# Tuning a minibinder against an SH3 domain-containing protein

Target, all or part of a Bacteroidales SH3 domain-containing protein: MKYLYKYIVVCKWVESYKNPIILKKDEKVVVNLAIKETDPEWVNWVWCIAGNGMTGWVPIQILNVCETLPNEWQIAIALEDYSAYELPVNQDEIVIGSRYLNGWLWCRKENSTKEGWVPIRCLKRSIESL

Starting minibinder, 76 residues: MSPEERRRLEELARRLVEAKRAGDEEALRRLKEELDEFSPDIDLGFVDAVLNQFPGISVKEFVAPLIFAMEVGKER

Predicted structure:
Amino acid sequence: MKYLYKYIVVCKWVESYKNPIILKKDEKVVVNLAIKETDPEWVNWVWCIAGNGMTGWVPIQILNVCETLPNEWQIAIALEDYSAYELPVNQDEIVIGSRYLNGWLWCRKENSTKEGWVPIRCLKRSIESL
Amino acid sequence: MSPEERRRLEELARRLVEAKRAGDEEALRRLKEELDEFSPDIDLGFVDAVLNQFPGISVKEFVAPLIFAMEVGKER
Repeated sequence: MKYLYKYIVVCKWVESYKNPIILKKDEKVVVNLAIKETDPEWVNWVWCIAGNGMTGWVPIQILNVCETLPNEWQIAIALEDYSAYELPVNQDEIVIGSRYLNGWLWCRKENSTKEGWVPIRCLKRSIESL
Repeated sequence: MSPEERRRLEELARRLVEAKRAGDEEALRRLKEELDEFSPDIDLGFVDAVLNQFPGISVKEFVAPLIFAMEVGKER
């Protein structure tokens, strides 16, 4: 059973990418490990390009590198369904967090079906959700 | 892929990289049409994503992702 907790947004977050990658389990992507993100918020995220041209950051935990290609390209397979969608949030909003990966929390807005990643630094855990 | 098909793909890759470096949007459009005729399995959005993400990509570096796109496109 997953733990669900309420969080209070302590700083505004807006999405960095408008057309984020969406993957189904077993979908192949291509990655190039020579591309490095220097922003510490993306440590252990891998920039992926899907065959349909969608791009985005994907947690390394949900990828399996299955083939090395010339010039540092690699083919990876998604181990589960995944969305790189980021959830825009404003200070003092309440969100419900369900999954933490690599500095980001998958959240849903209270009283909404909108979901997406929020950086954990923008969130403060609420005791009320215990 | 035949050796002739490989050489044709490499030629298209070279011209795409050169057009991207030059900022020649008209040449890019025409070359993408040629690529689509060569291999309709390649998603042109994928081609754009690679060229935009890697504007300094070499011809040698660009061929592998194009082959990936052909193979994934045939599986659809």

The site lies mostly on target strands, where Val30, Ile49, Trp73 and Ile75 offer nonpolar surface alongside Lys28 and the Gly51–Asn52 loop. The binder meets it with helices 3 and 4 and nearby loops.

All structures and binding outcomes here are computed, not measured. Each candidate mutates the baseline, the best binder so far.

## Candidate 1

Is Glu61Tyr/Pro65Ala/Val72Gln favourable for binding?

It is predicted to be very unfavourable. In helix 4, Glu61 makes a backbone hydrogen bond with target Trp73, Pro65 rests against that residue, and Val72 grazes target Gly51. The candidate has no reliable pose, so disturbed packing around the tryptophan is only a possibility.

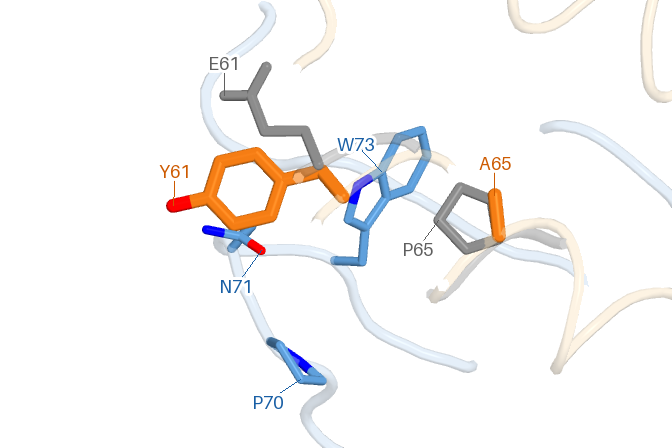
Glu61Tyr/Pro65Ala overlaid on the baseline pose, with old side chains gray, new ones orange, and target Pro70, Asn71 and Trp73 blue. Only one of the repeated predictions is pictured each time, with dashes for its possible hydrogen bonds; only those that persist from model to model count as bonds in the text.

## Candidate 2

What's the binding verdict on Asp43Asn/Gly45Ala/Lys74Glu?

Much weaker binding is predicted. Loop residue Asp43 and helix 3's Gly45 lie by target Asn52, while Lys74 has no lasting target contact. The candidate cannot be placed confidently, and the old contacts do not explain the loss.

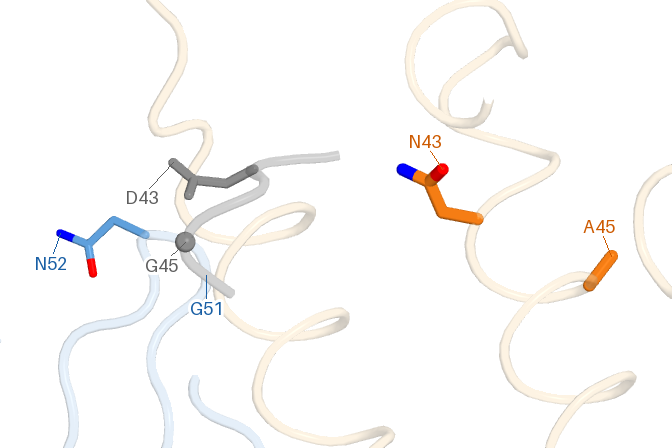
Asp43Asn/Gly45Ala overlaid on the baseline pose near target Gly51 and Asn52.

## Candidate 3

Would you expect Val50Trp/Phe68Ile/Arg76Thr to destabilise the complex?

Yes, severe destabilisation is predicted, with no dependable pose. In the baseline, Val50 touches target Trp73, Phe68 covers target Lys28, Val29, Val30 and Ile75, and Arg76 only brushes the site. Tryptophan may crowd one patch while isoleucine underfills the other.

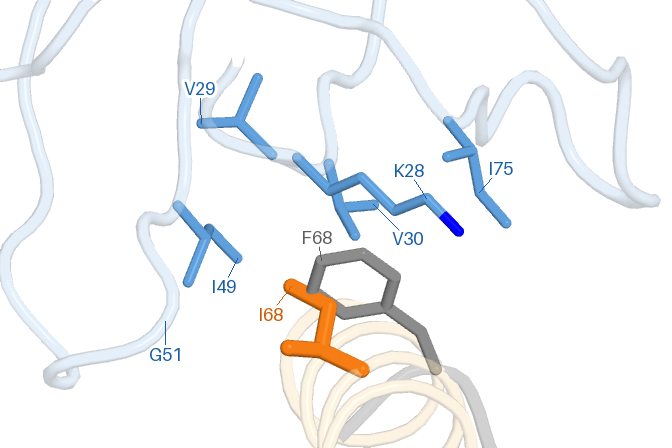
Phe68Ile with target Lys28, Val30 and Ile75.

## Candidate 4

Does Gly45Asn leave the target bound more firmly?

Yes, more firmly in the prediction, and it becomes the baseline. Like glycine, the asparagine only skims target Asn52 and Gly53, so contacts do not explain the gain. Replacing a flexible glycine may steady helix 3.

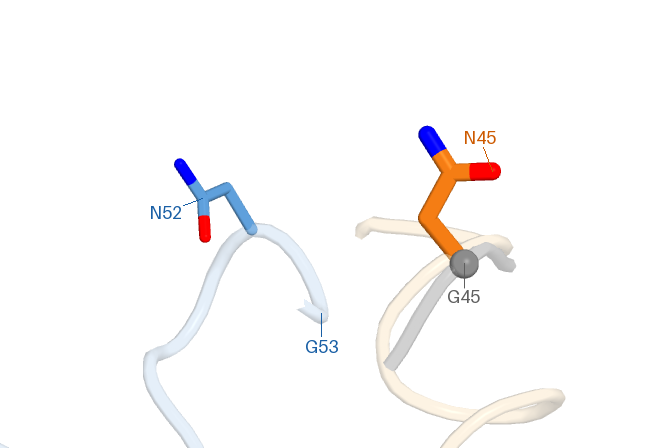
Gly45Asn with target Asn52 and Gly53.

## Candidate 5

Does Asp43Glu/Val72Ile/Glu75Arg make the binder less effective?

Yes, it is predicted to be far less effective, and its placement is uncertain. In the baseline, Asp43 touches target Asn52, while target Lys28 meets Val72 and forms a salt bridge with Glu75. Arginine would put like charges together there, though the other mutations may contribute.

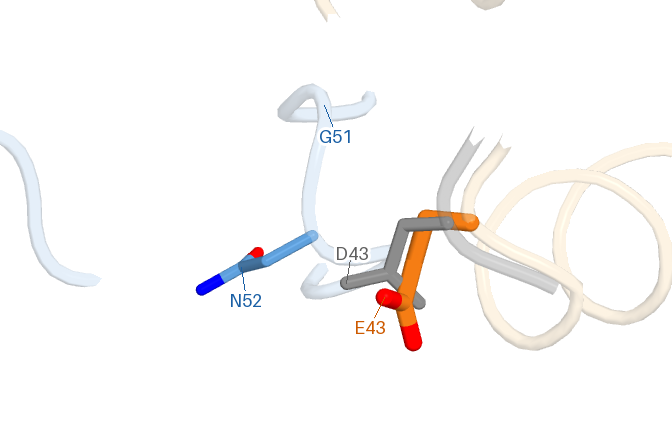
Asp43Glu with target Gly51 and Asn52.

## Candidate 6

Is Ala49Phe/Phe54Trp/Glu75Asp favourable or unfavourable?

It is strongly unfavourable for predicted binding. Ala49 sits against target Gly53, and loop residue Phe54 nestles among target Asn32, Ile35 and Trp73. Larger side chains may not fit, and aspartate may fall short of target Lys28, but no trustworthy pose confirms this.

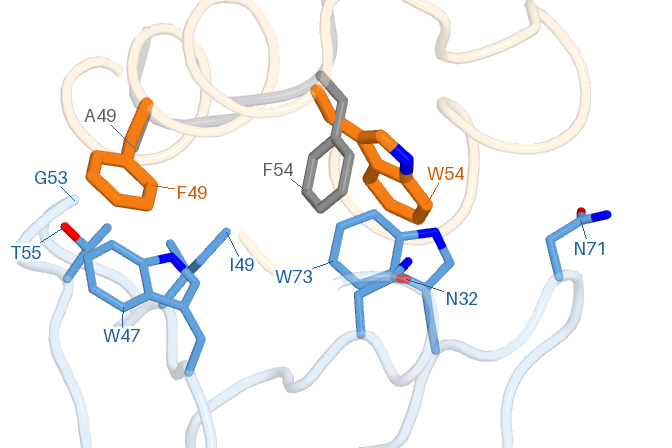
Ala49Phe/Phe54Trp overlaid on the baseline pose near target Asn32, Gly53 and Trp73.

## Candidate 7

What's the verdict on Asn45Asp/Phe54Arg/Glu75Asp?

Binding is expected to be far weaker, and no clear pose emerges. Arginine puts charge where Phe54 meets target Ile35 and Trp73, plausibly a poor match. The new acid at position 45 and the shortened partner for target Lys28 could also matter.

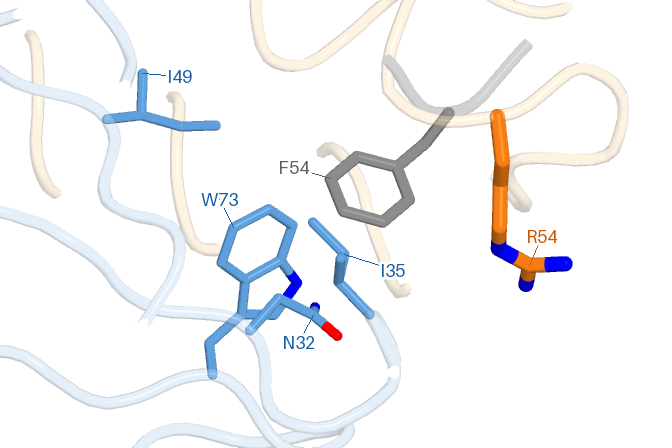
Phe54Arg overlaid on the baseline pose near target Asn32, Ile35 and Trp73.

## Candidate 8

Would Asp43Ser/Asn45Gln/Ala49Arg destabilise the complex?

Yes, the modelled complex is much less stable, with its geometry unresolved. The original residues line target Asn52 and Gly53. A long arginine may be hard to accommodate where alanine approaches the backbone, although its effect is not isolated.

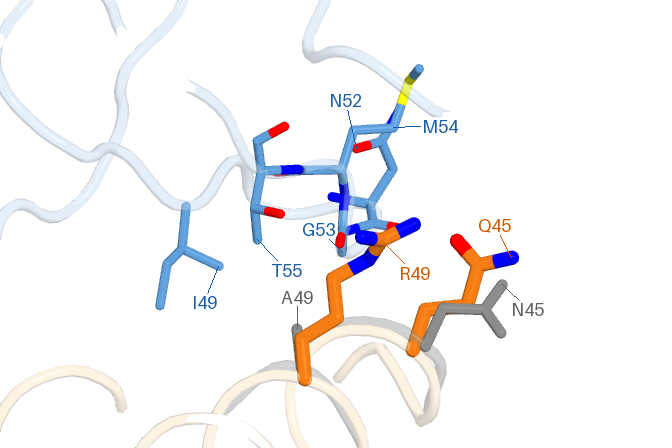
Asn45Gln/Ala49Arg overlaid on the baseline pose near target Asn52, Gly53 and Thr55.

## Candidate 9

Does Val50Phe/Phe54Ser/Glu75Asp hold the target more firmly than the baseline does?

No, less firmly, by prediction. Phe50 keeps the contact with target Trp73 and adds target Val30. Ser54 hydrogen-bonds to that tryptophan but gives up the old ring's packing, and Asp75 loses the salt bridge to target Lys28. Contacts also shift elsewhere, and the losses apparently outweigh the gains.

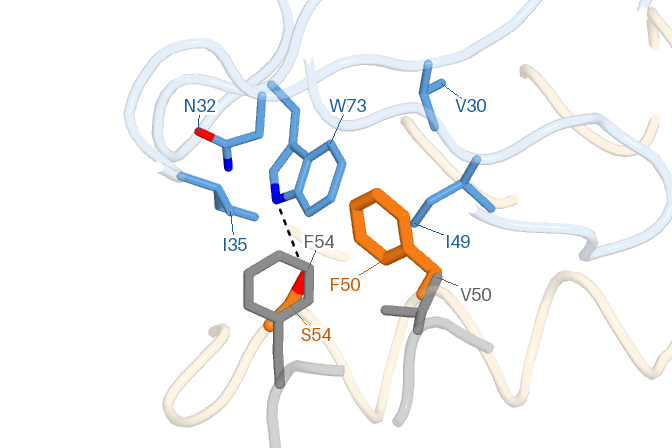
Val50Phe/Phe54Ser with target Val30, Ile35 and Trp73.

## Candidate 10

Does Phe46Trp/Phe54Tyr/Phe68Ile render the binder less effective?

Yes, predicted binding falls sharply, leaving no credible pose. Phe46 in helix 3 lies across target Val30, Ile49, Ala50 and Gly51. Reshaping it together with the other interface phenylalanines probably spoils a close nonpolar fit.

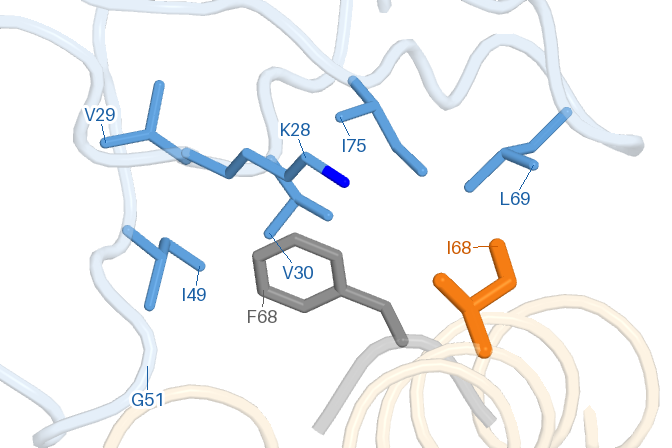
Phe68Ile overlaid on the baseline pose near target Lys28, Val30 and Ile75.

## Candidate 11

Is Gln53Asn favourable for binding?

It looks neutral in the prediction, so Gln53 stays. In helix 3, glutamine leans on target Ile35 and Trp47. The shorter asparagine keeps only the tryptophan contact but adds a hydrogen bond to it, perhaps an even trade.

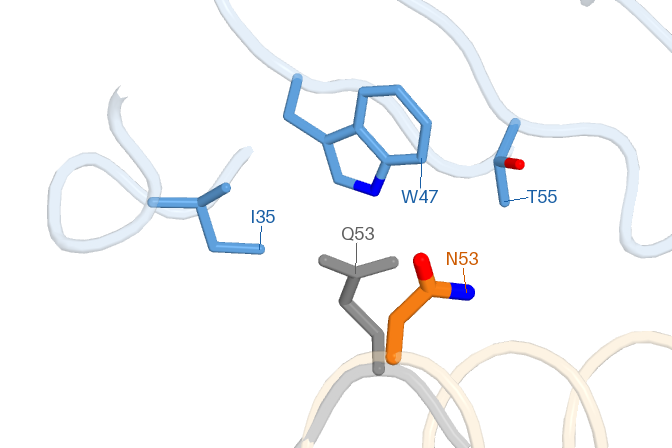
Gln53Asn with target Ile35, Trp47 and Thr55.

## Candidate 12

What's the binding verdict on Val50Leu?

Far weaker binding is predicted, without a settled pose. Val50 in helix 3 rests against target Trp73. Leucine is also nonpolar but longer and differently branched, which suggests that shape matters here.

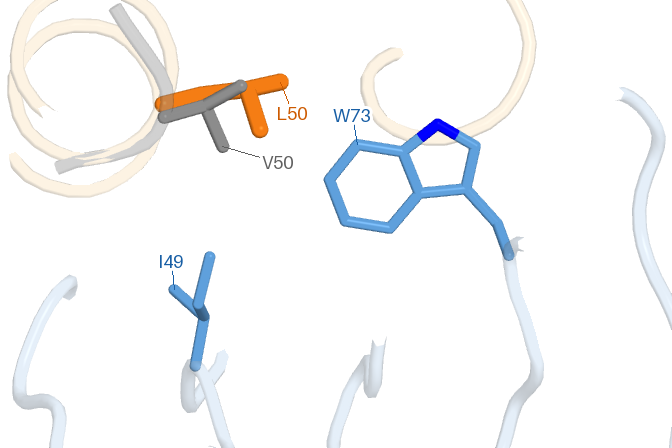
Val50Leu with target Ile49 and Trp73.

## Candidate 13

Would you expect Phe68Tyr to destabilise the complex?

Yes, greatly, according to the prediction, and no reliable pose remains. Tyrosine adds just a hydroxyl to the ring covering target Lys28, Val29, Val30 and Ile75. That group may lack room or a hydrogen-bond partner.

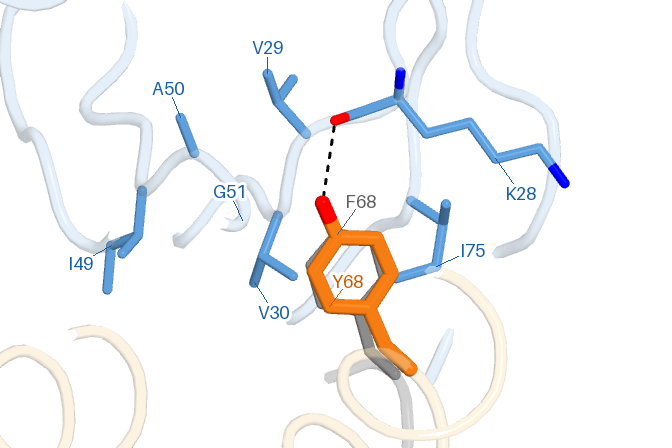
Phe68Tyr with target Lys28, Val29, Val30 and Ile75.

## Candidate 14

Does Asp43Asn/Ala49Ser/Pro65Leu leave the target bound more firmly?

Yes, it is predicted to bind far more firmly and becomes the baseline. Asn43 still touches target Asn52. Ser49 stays small while adding a hydrogen bond to the backbone of target Gly53. Leu65 reaches target Val30 as well as Trp73, and removing proline may also help helix 4.

Elsewhere, Gln53 gains a hydrogen bond to target Thr55 and Lys60 meets target Pro70, while target Trp73 loses its Val50 contact and its backbone hydrogen bond with Glu61. No single mutation can take the credit. Asp43Asn also appears in candidate 2, with the opposite outcome.

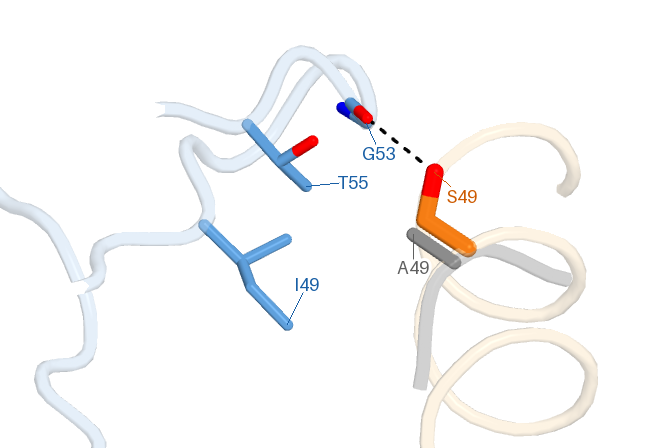
Ala49Ser with target Ile49, Gly53 and Thr55.

## Candidate 15

Does Gln53Phe/Phe68Met/Glu75Asp make the binder less effective?

Yes, much less effective, as modelled. Phe53 still touches target Trp47 and Thr55 but cannot make glutamine's hydrogen bonds. Met68 loses target Val29, and Asp75 loses a faint contact with target Lys28. A new salt bridge from binder Glu71 to that lysine apparently cannot compensate.

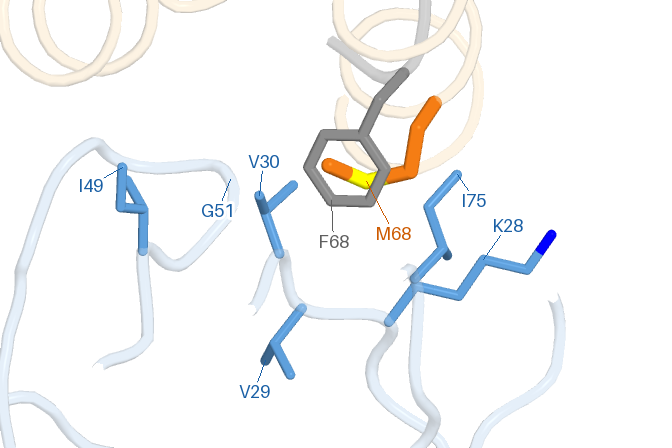
Phe68Met with target Lys28, Val29, Val30 and Ile75.

## Candidate 16

Is Glu61Arg/Phe68Leu/Glu75Val favourable or unfavourable?

It is predicted to be highly unfavourable, and the pose is uncertain. Glu61 hydrogen-bonds to target Asn71 and Trp73, a role arginine may not fill. Leucine may also cover less of Phe68's patch, whereas Glu75 has only a glancing contact to lose.

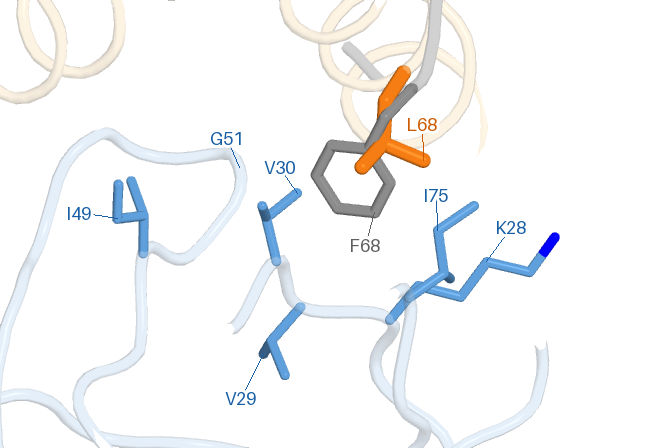
Phe68Leu with target Lys28, Val30 and Ile75.

## Candidate 17

What's the verdict on Lys60Asp?

No real change in binding is predicted, so Lys60 stays. Aspartate drops this helix 4 position's contact with target Pro70, and Ala64 parts from target Leu69. Both contacts seem to contribute little.

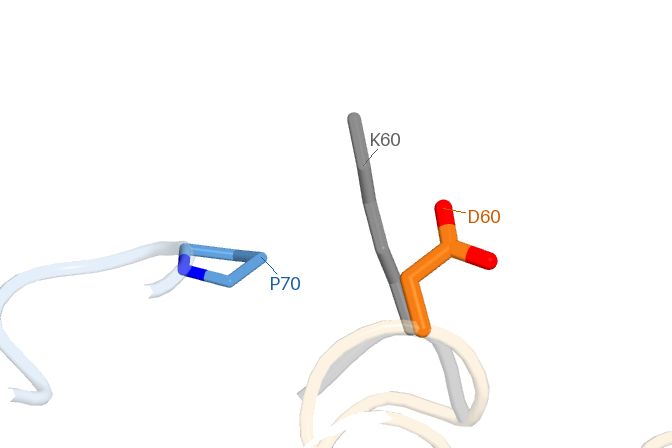
Lys60Asp with target Pro70.

## Candidate 18

Would Phe46Glu/Gln53Asn/Leu65Val destabilise the complex?

Yes, a large loss of stability is predicted, with no convincing pose. Glutamate brings charge to Phe46's nonpolar patch around target Val30 and Ile49, a likely penalty. The shorter Asn53 and Val65 might also fail to reach target Thr55 and Val30, respectively.

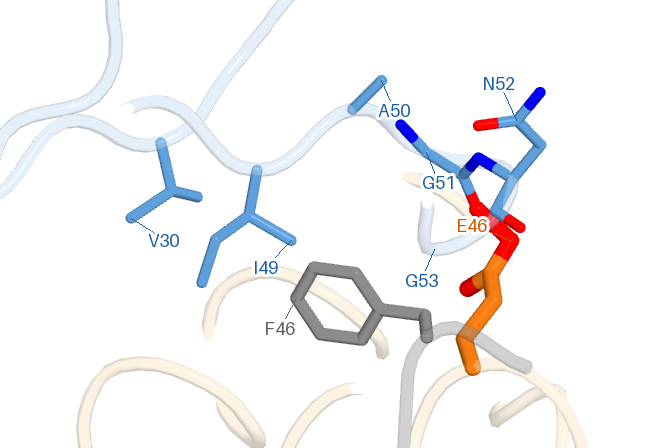
Phe46Glu with target Val30, Ile49, Ala50 and Gly51.

## What the predictions favour

The best design is candidate 14, which carries Asp43Asn/Gly45Asn/Ala49Ser/Pro65Leu and is predicted to bind far better than the start.

Its sequence: MSPEERRRLEELARRLVEAKRAGDEEALRRLKEELDEFSPDINLNFVDSVLNQFPGISVKEFVALLIFAMEVGKER

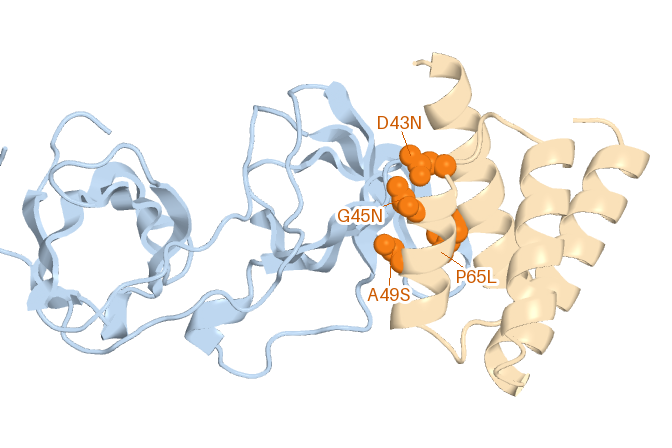
The final complex, with the target pale blue, the binder pale orange and side chains that differ from the start as orange spheres.

The predictions favour a closely fitted nonpolar core. Binder Phe46 and Phe68 flank target Val30, Phe54 meets target Ile35 and Trp73, and Leu65 spans target Val30 and Trp73.

Around that core, they favour hydrogen-bonding side chains: a small Ser49 for target Gly53, Gln53 for target Trp47 and Thr55, and Glu61 for target Asn71 and Trp73. Asparagine is preferred to glycine at binder position 45, while position 60 tolerates a charge reversal.

The clearest mutations to avoid are Val50Leu and Phe68Tyr, each very costly to predicted binding on its own despite looking conservative. Evidence from combined mutations, which is less certain, also argues against replacing the core phenylalanines, adding bulk at position 49, or changing Glu61 or Glu75.